Q: The target is an Hfq-related domain-containing protein from Synechococcales: MGSSPDRRSADLDTSQPGVRQIQAWIRAELPLSLQLSNGSNLSGRPLWIDPCFLAVEPEPGASPVLINRDAIVLLRSLA

The starting nanobody, numbered sequentially like the target, is: QVQLQESGGGVVGPGGSLRLACAFSGRTSGLFVVAWFRQTPGEERDFVAAITWYNDRTSYGDFVEGRFTITRDNAKNTVNLQMNFLKPEDTADYYCAAVRWGSSGGPYDYWGQGTQVTVSS

Co-folded model of the target and the binder:
Amino acid sequence: MGSSPDRRSADLDTSQPGVRQIQAWIRAELPLSLQLSNGSNLSGRPLWIDPCFLAVEPEPGASPVLINRDAIVLLRSLA
Amino acid sequence: QVQLQESGGGVVGPGGSLRLACAFSGRTSGLFVVAWFRQTPGEERDFVAAITWYNDRTSYGDFVEGRFTITRDNAKNTVNLQMNFLKPEDTADYYCAAVRWGSSGGPYDYWGQGTQVTVSS
């Protein structure tokens, strides 16, 4: 029994090209800019991604901000 | 605030080289990314190169094809773009741009006035 009862898969779906692109940006430590569905923007260093969140360091040494992936309208590399 | 000023543009023959510089002044702490863009009249700006401040990683637009190199000089507060093997297609206004950590605008908040590069025989 590998899966959660309420989801067939809770794992990050690496078959999706968007997921692989974000993972490449994380490995390369490329700076990102995000536009969120509530109209706000933020930028920072990407740290990790899971099925629900993208984690970003918004300033050097600051605690990560976890961004709900469903709230991301546009995500781009600044570099 | 940070001010950017480009220099080093000019006229050069095909296959030639130019070195652009972007000088920073004002509040230069807290830079996140510095980049070069280029633009021809009537077209959108094209990404040329960027350097990430926290790890000095560099990125280039596909059309660069290994011909340009972006470098950072902390002592002079500059970012430089070495441009080799220039082609007529590289003729454009070249702009330096920057963004600080924590920017909520973007993607880039600060822009220079531009420097013209003209490649002609």

A: The structures and effects discussed here come from a structural model, so they are plausible predictions that remain untested.

Q: What happens in the first round, with Y54N and Y108E in the binder?

A: Computed binding goes down sharply. Tyr54 in CDR2 lies against target Glu29 and Arg45 and hydrogen-bonds to the Glu29 backbone, while Tyr108 in CDR3 bonds to the backbone of target Leu78. The variant has no reliable placement. Shorter side chains may fail to reach these partners, but neither replacement can be blamed individually.

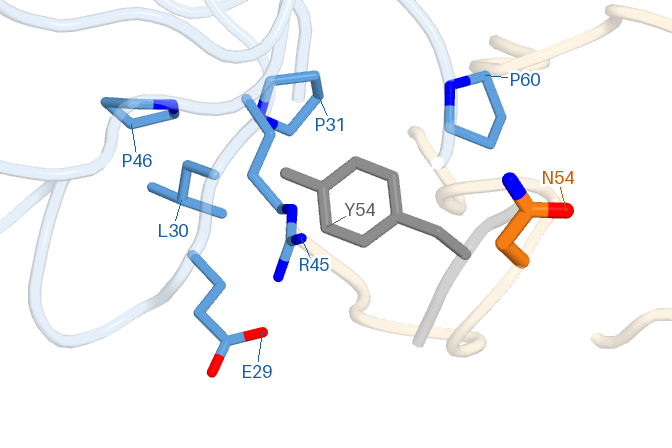
Y54N is overlaid on the earlier pose near target Glu29 and Arg45, with the old side chain gray, the new one orange and the target blue. The close-ups each come from a single predicted structure, whose polar contacts are dashed; the text counts only contacts that most of the models share.

Q: What about F32H with P107I?

A: The pair is predicted to be deleterious. Phe32 in CDR1 covers target Pro31, Ser43, Gly44 and Leu78, and Pro107 in CDR3 rests on target Arg76. The new binding mode is uncertain, though a more polar histidine may suit that largely nonpolar patch poorly.

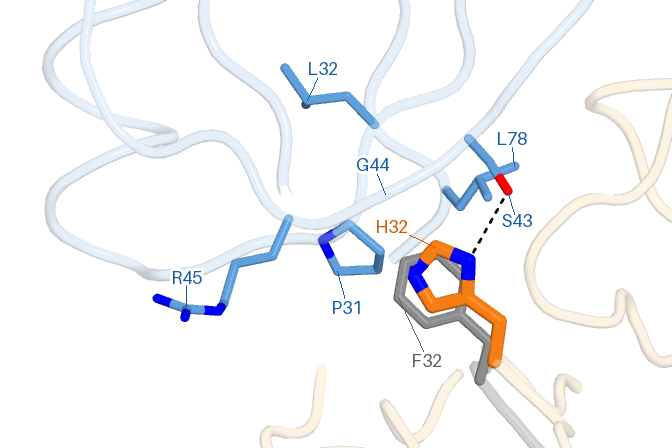
F32H is shown beside target Pro31, Ser43, Gly44 and Leu78.

Q: And N55I, G102R and S103R together?

A: Computed binding goes down. The original residues only graze the target: Asn55 at Glu29, Gly102 at Ser43 and Pro58, and Ser103 at Leu42 and Ser43. The model cannot place the variant with confidence. Adjacent arginines might crowd CDR3 against the target strand.

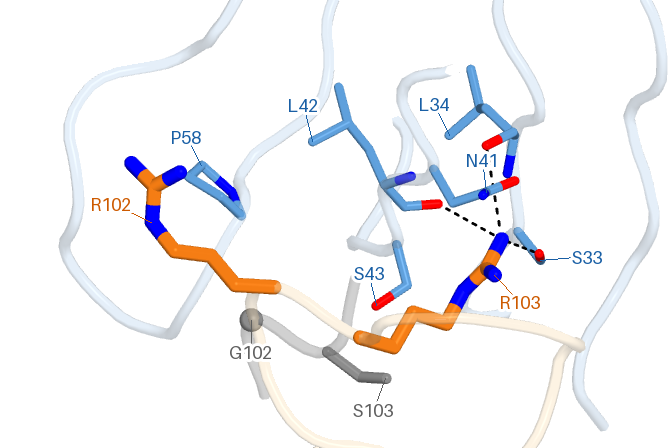
G102R and S103R appear near target Leu42, Ser43 and Pro58.

Q: How do T52W and W101S fare?

A: They are predicted to be strongly deleterious. Thr52 in CDR2 sits against target Pro31, and Tryptophan's broad ring at CDR3 position 101 covers the target loop of Pro58, Glu59 and Pro60. No dependable pose emerges. Added bulk at 52, the missing ring at 101, or both could be responsible.

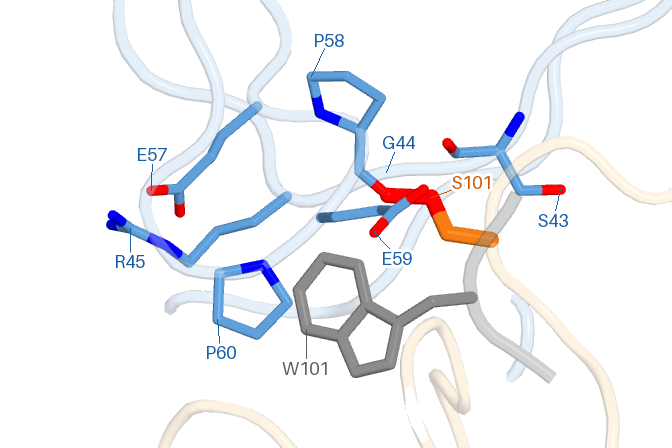
W101S is drawn with target Pro58, Glu59 and Pro60.

Q: What does S103N with P107A do?

A: The effect is predicted to be neutral, so the starting nanobody remains the best design so far. Asn103 gains a hydrogen bond to target Ser43 involving the backbone, while Ala107 only brushes target Arg76 and Leu78. That gain may offset the loss of proline's closer contact with Arg76.

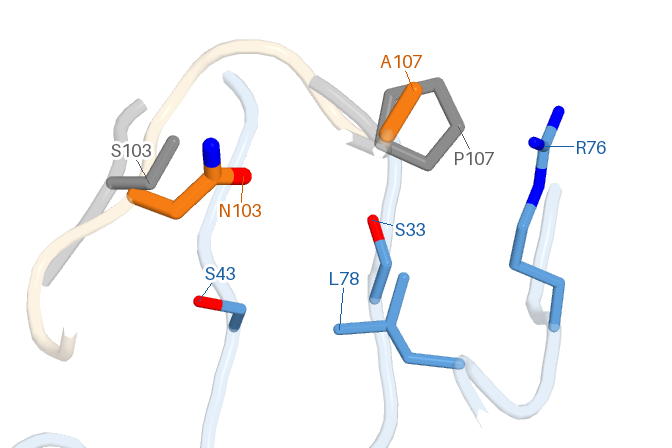
S103N and P107A are shown with target Ser43, Arg76 and Leu78.

Q: What about F32M, Y54A and N55S?

A: Computed binding goes down. The replacements remove the binder's aromatic rings from the target's Pro31 patch and from beside its Glu29 and Arg45, and shorten the lightly engaged Asn55. Lost packing is a plausible cause, but the variant's position is too uncertain to tell.

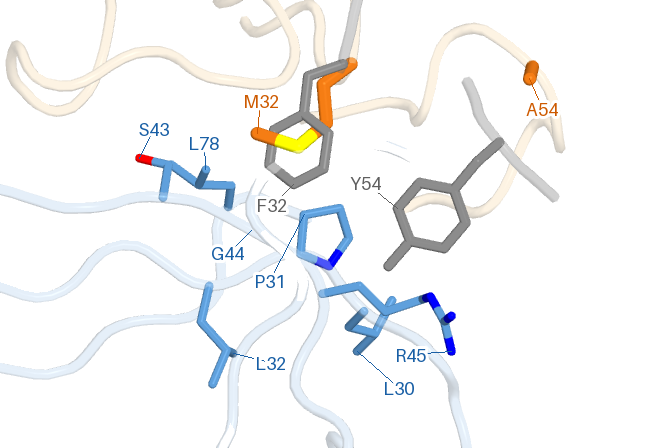
F32M and Y54A appear around target Pro31, Arg45 and Leu78.

Q: And S103I with P107E?

A: Computed binding goes up, and both replacements are carried forward. Glu107 forms a salt bridge with the positively charged target Arg76 and also contacts Leu78, whereas Ile103 just skims target Asn41 and Leu42. Binder Gly102 gains a backbone-to-backbone hydrogen bond with target Ser43, and Trp101 reaches target Glu57, although framework Phe47 leaves target Ala79. CDR3 seems better seated, but the credit cannot be divided.

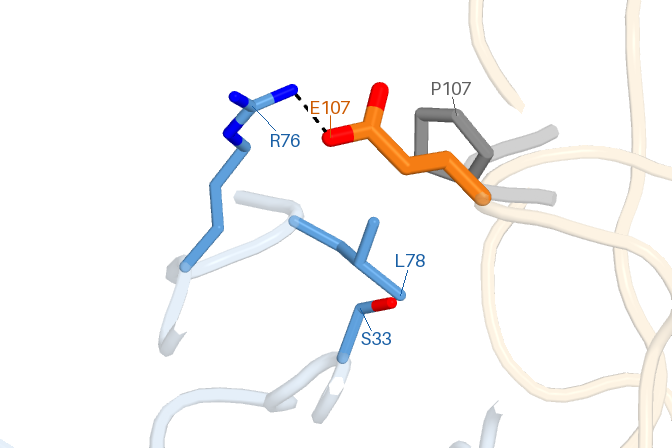
P107E is shown near target Ser33, Arg76 and Leu78.

Q: What does F32L do on that background?

A: It is predicted to be beneficial and joins the best design so far. Leu32 keeps target Pro31, Ser43 and Gly44 but gives up Leu78, which binder Val99 now contacts. Binder Arg57, Ser59 and Tyr108 lose some packing. The smaller side chain, still hydrophobic, may let the neighboring loops fit more comfortably.

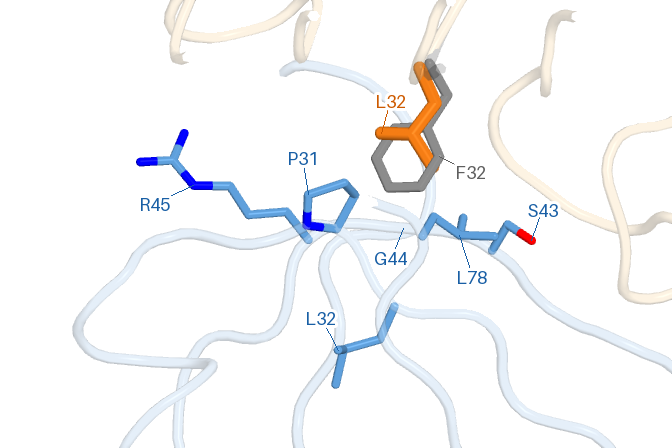
F32L is drawn with target Pro31, Ser43, Gly44 and Leu78.

Q: What about R57A?

A: Computed binding stays about level, and the replacement is not kept. Arg57 in CDR2 has only glancing contact with target Ala28 and Glu29, and alanine makes no lasting contact. The long, charged side chain apparently contributes little here.

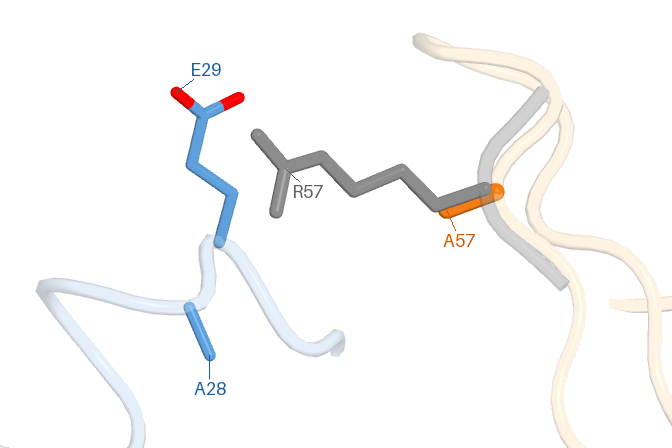
R57A appears beside target Ala28 and Glu29.

Q: How does G102S fare?

A: Computed binding goes down. Gly102's backbone hydrogen bond with target Ser43 disappears, leaving serine in faint contact with Leu42 and Ser43. Binder Glu107 gains a bond to target Ser33, evidently too little to compensate. Having no side chain, glycine probably allows the close approach or backbone shape needed to pair with the strand.

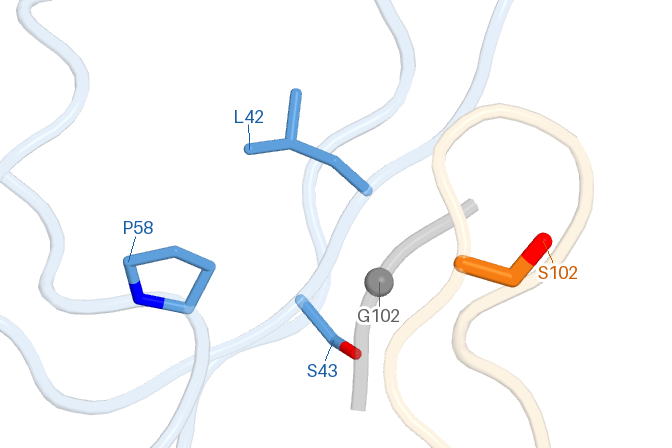
G102S is shown near target Leu42, Ser43 and Pro58.

Q: And Y54W?

A: It is predicted to be neutral, so Tyr54 stays. Tryptophan retains the contacts with target Glu29, Pro31 and Arg45 but loses the hydrogen bond to the Glu29 backbone. A broad aromatic face may therefore matter more than the hydroxyl.

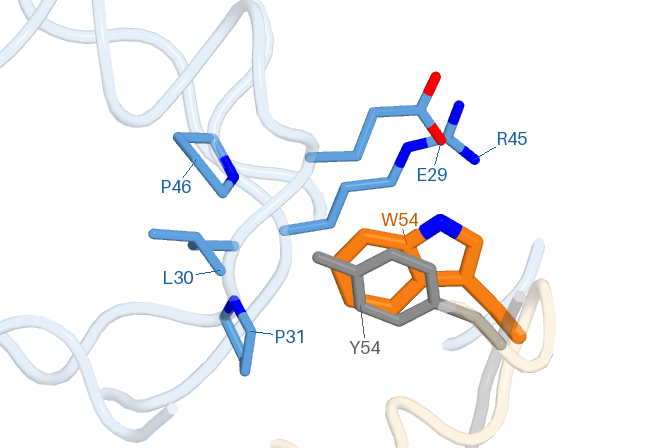
Y54W is drawn with target Glu29, Pro31 and Arg45.

Q: What happens with L32E, N55D and I103V?

A: Computed binding falls steeply, and the model finds no convincing arrangement. L32E puts a charge where leucine covers the target's Pro31 patch. N55D turns a hydrogen-bond partner of target Glu29 into a like-charged neighbor, and I103V trims a light contact with target Asn41 and Leu42. Either new carboxylate could be costly, though this round cannot separate them.

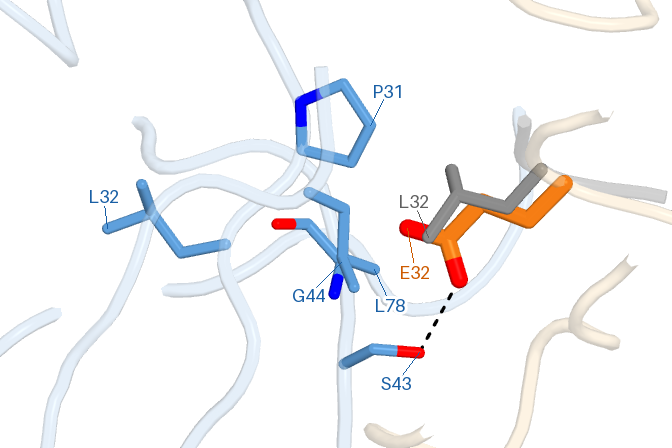
L32E appears beside target Pro31, Ser43 and Gly44.

Q: What about T52A?

A: Computed binding goes up, and Ala52 is carried forward. Like threonine, it contacts target Pro31. Binder Arg57 now meets target Leu30, Ser59 meets Ala79 and Glu107 hydrogen-bonds to Ser33, while Tyr108 loses its bond to Leu78. Removing a hydroxyl beside the nonpolar proline ring may help.

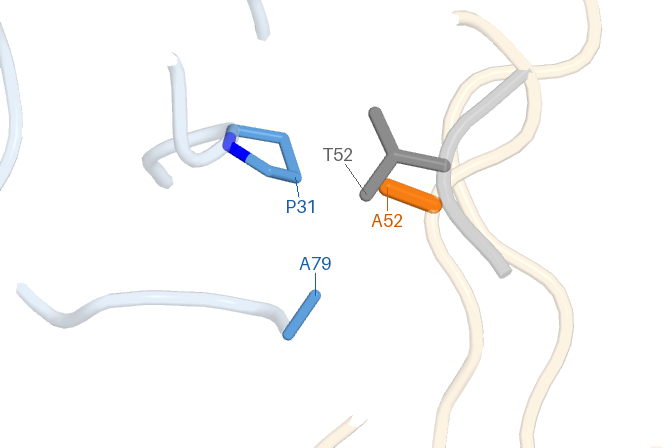
T52A is shown with target Pro31 and Ala79.

Q: And S104T in CDR3?

A: The prediction is neutral, and Ser104 stays. Both residues bond backbone to backbone with target Asn41, which needs no particular side chain. Elsewhere, binder Tyr108 regains its bond to target Leu78, while Val99, Ile103 and Glu107 each give up an interaction.

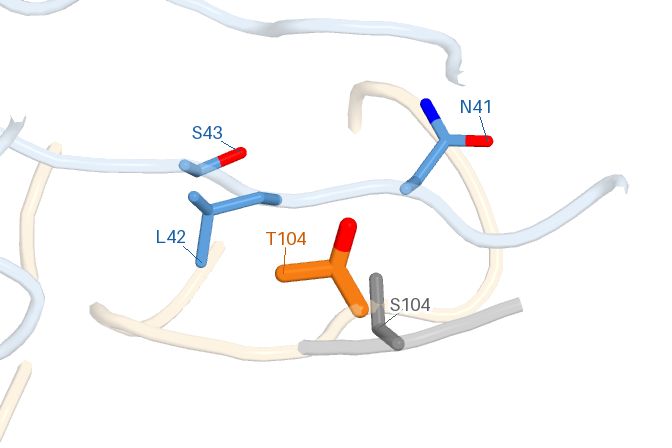
S104T is drawn with target Asn41, Leu42 and Ser43.

Q: How do A52V, R57A and E107V fare together?

A: They are predicted to be beneficial, and all enter the best design so far. Val52 stays against target Pro31. Ala57 loses arginine's hydrogen bond to the target Ala28 backbone and only grazes Leu30. Val107 rests on target Ser33, giving up the hydrogen bond there and the Arg76 salt bridge. The contacts alone do not explain the gain. Small nonpolar side chains may cost less to bury, but no single replacement can take the credit.

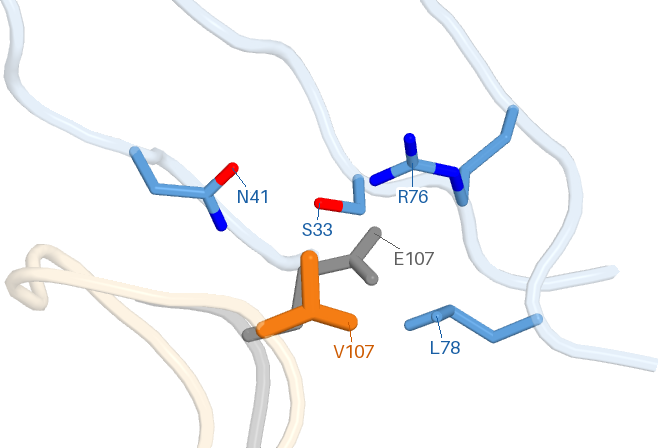
E107V appears near target Ser33, Arg76 and Leu78.

Q: What about L32F with S104T?

A: Computed binding goes down. Phe32 reaches target Leu78 again, and Thr104 keeps the backbone bond with target Asn41. Binder Gly105 and Tyr108 gain contacts, but Val99 leaves target Leu78, Ile103 leaves Leu42 and Asn55 loses its bond to the Glu29 backbone. Since S104T alone is neutral earlier and F32L is favorable, phenylalanine is the likelier cause.

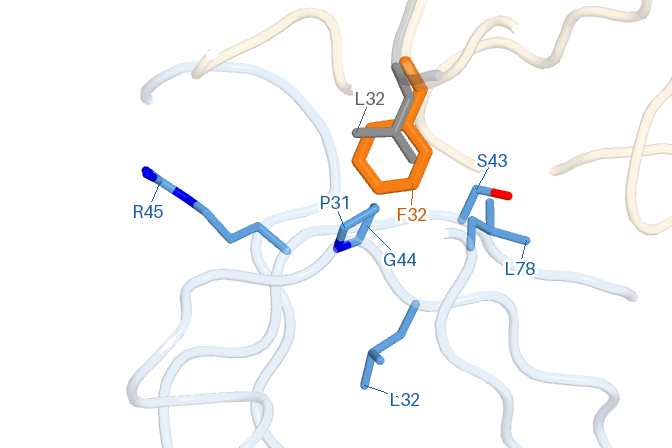
L32F is shown with target Pro31, Ser43, Gly44 and Leu78.

Q: Which design is best overall?

A: The one carrying F32L, T52V, R57A, S103I and P107V. Its computed binding is far above that of the starting nanobody, and its interface is modelled with confidence.

Its sequence is: QVQLQESGGGVVGPGGSLRLACAFSGRTSGLLVVAWFRQTPGEERDFVAAIVWYNDATSYGDFVEGRFTITRDNAKNTVNLQMNFLKPEDTADYYCAAVRWGISGGVYDYWGQGTQVTVSS

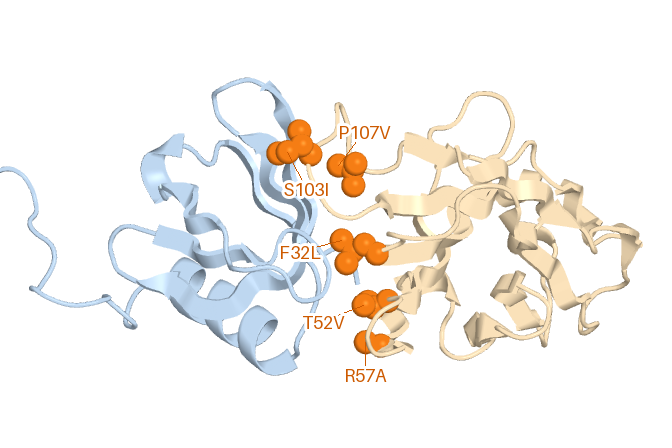
The final complex shows the target in pale blue, the binder in pale orange and the side chains that differ from the start as orange spheres.

Q: What does this target want from a binder?

A: The predictions favor modestly sized nonpolar side chains around target Pro31 and Leu78. Binder Leu32, Val33 and Val52 surround the proline, while Val33 and Val99 meet the leucine. Leucine does better than phenylalanine at 32, and alanine better than threonine at 52.

Broad aromatic rings appear to suit the neighboring loops. Binder Tyr54 covers target Glu29, Pro31 and Arg45, with tryptophan an acceptable substitute, and Asn55 adds a bond to the Glu29 backbone. Trp101 spans target Gly44, Arg45 and Glu57 through Pro60.

Along the target strand from Asn41 to Ser43, the predictions favor backbone pairing through binder Gly102 and Ser104, with Ile103 against Leu42. Valine at 107 fits beside target Ser33, and neither the Arg76 salt bridge nor binder Arg57 appears essential.

The clearest thing to avoid is replacing Gly102, where even serine lowers computed binding. On the less certain evidence of combined replacements, the predictions also disfavor polar or charged residues at 32, a negative charge at 55, great bulk at 52, and loss of the aromatic rings at 54 and 101.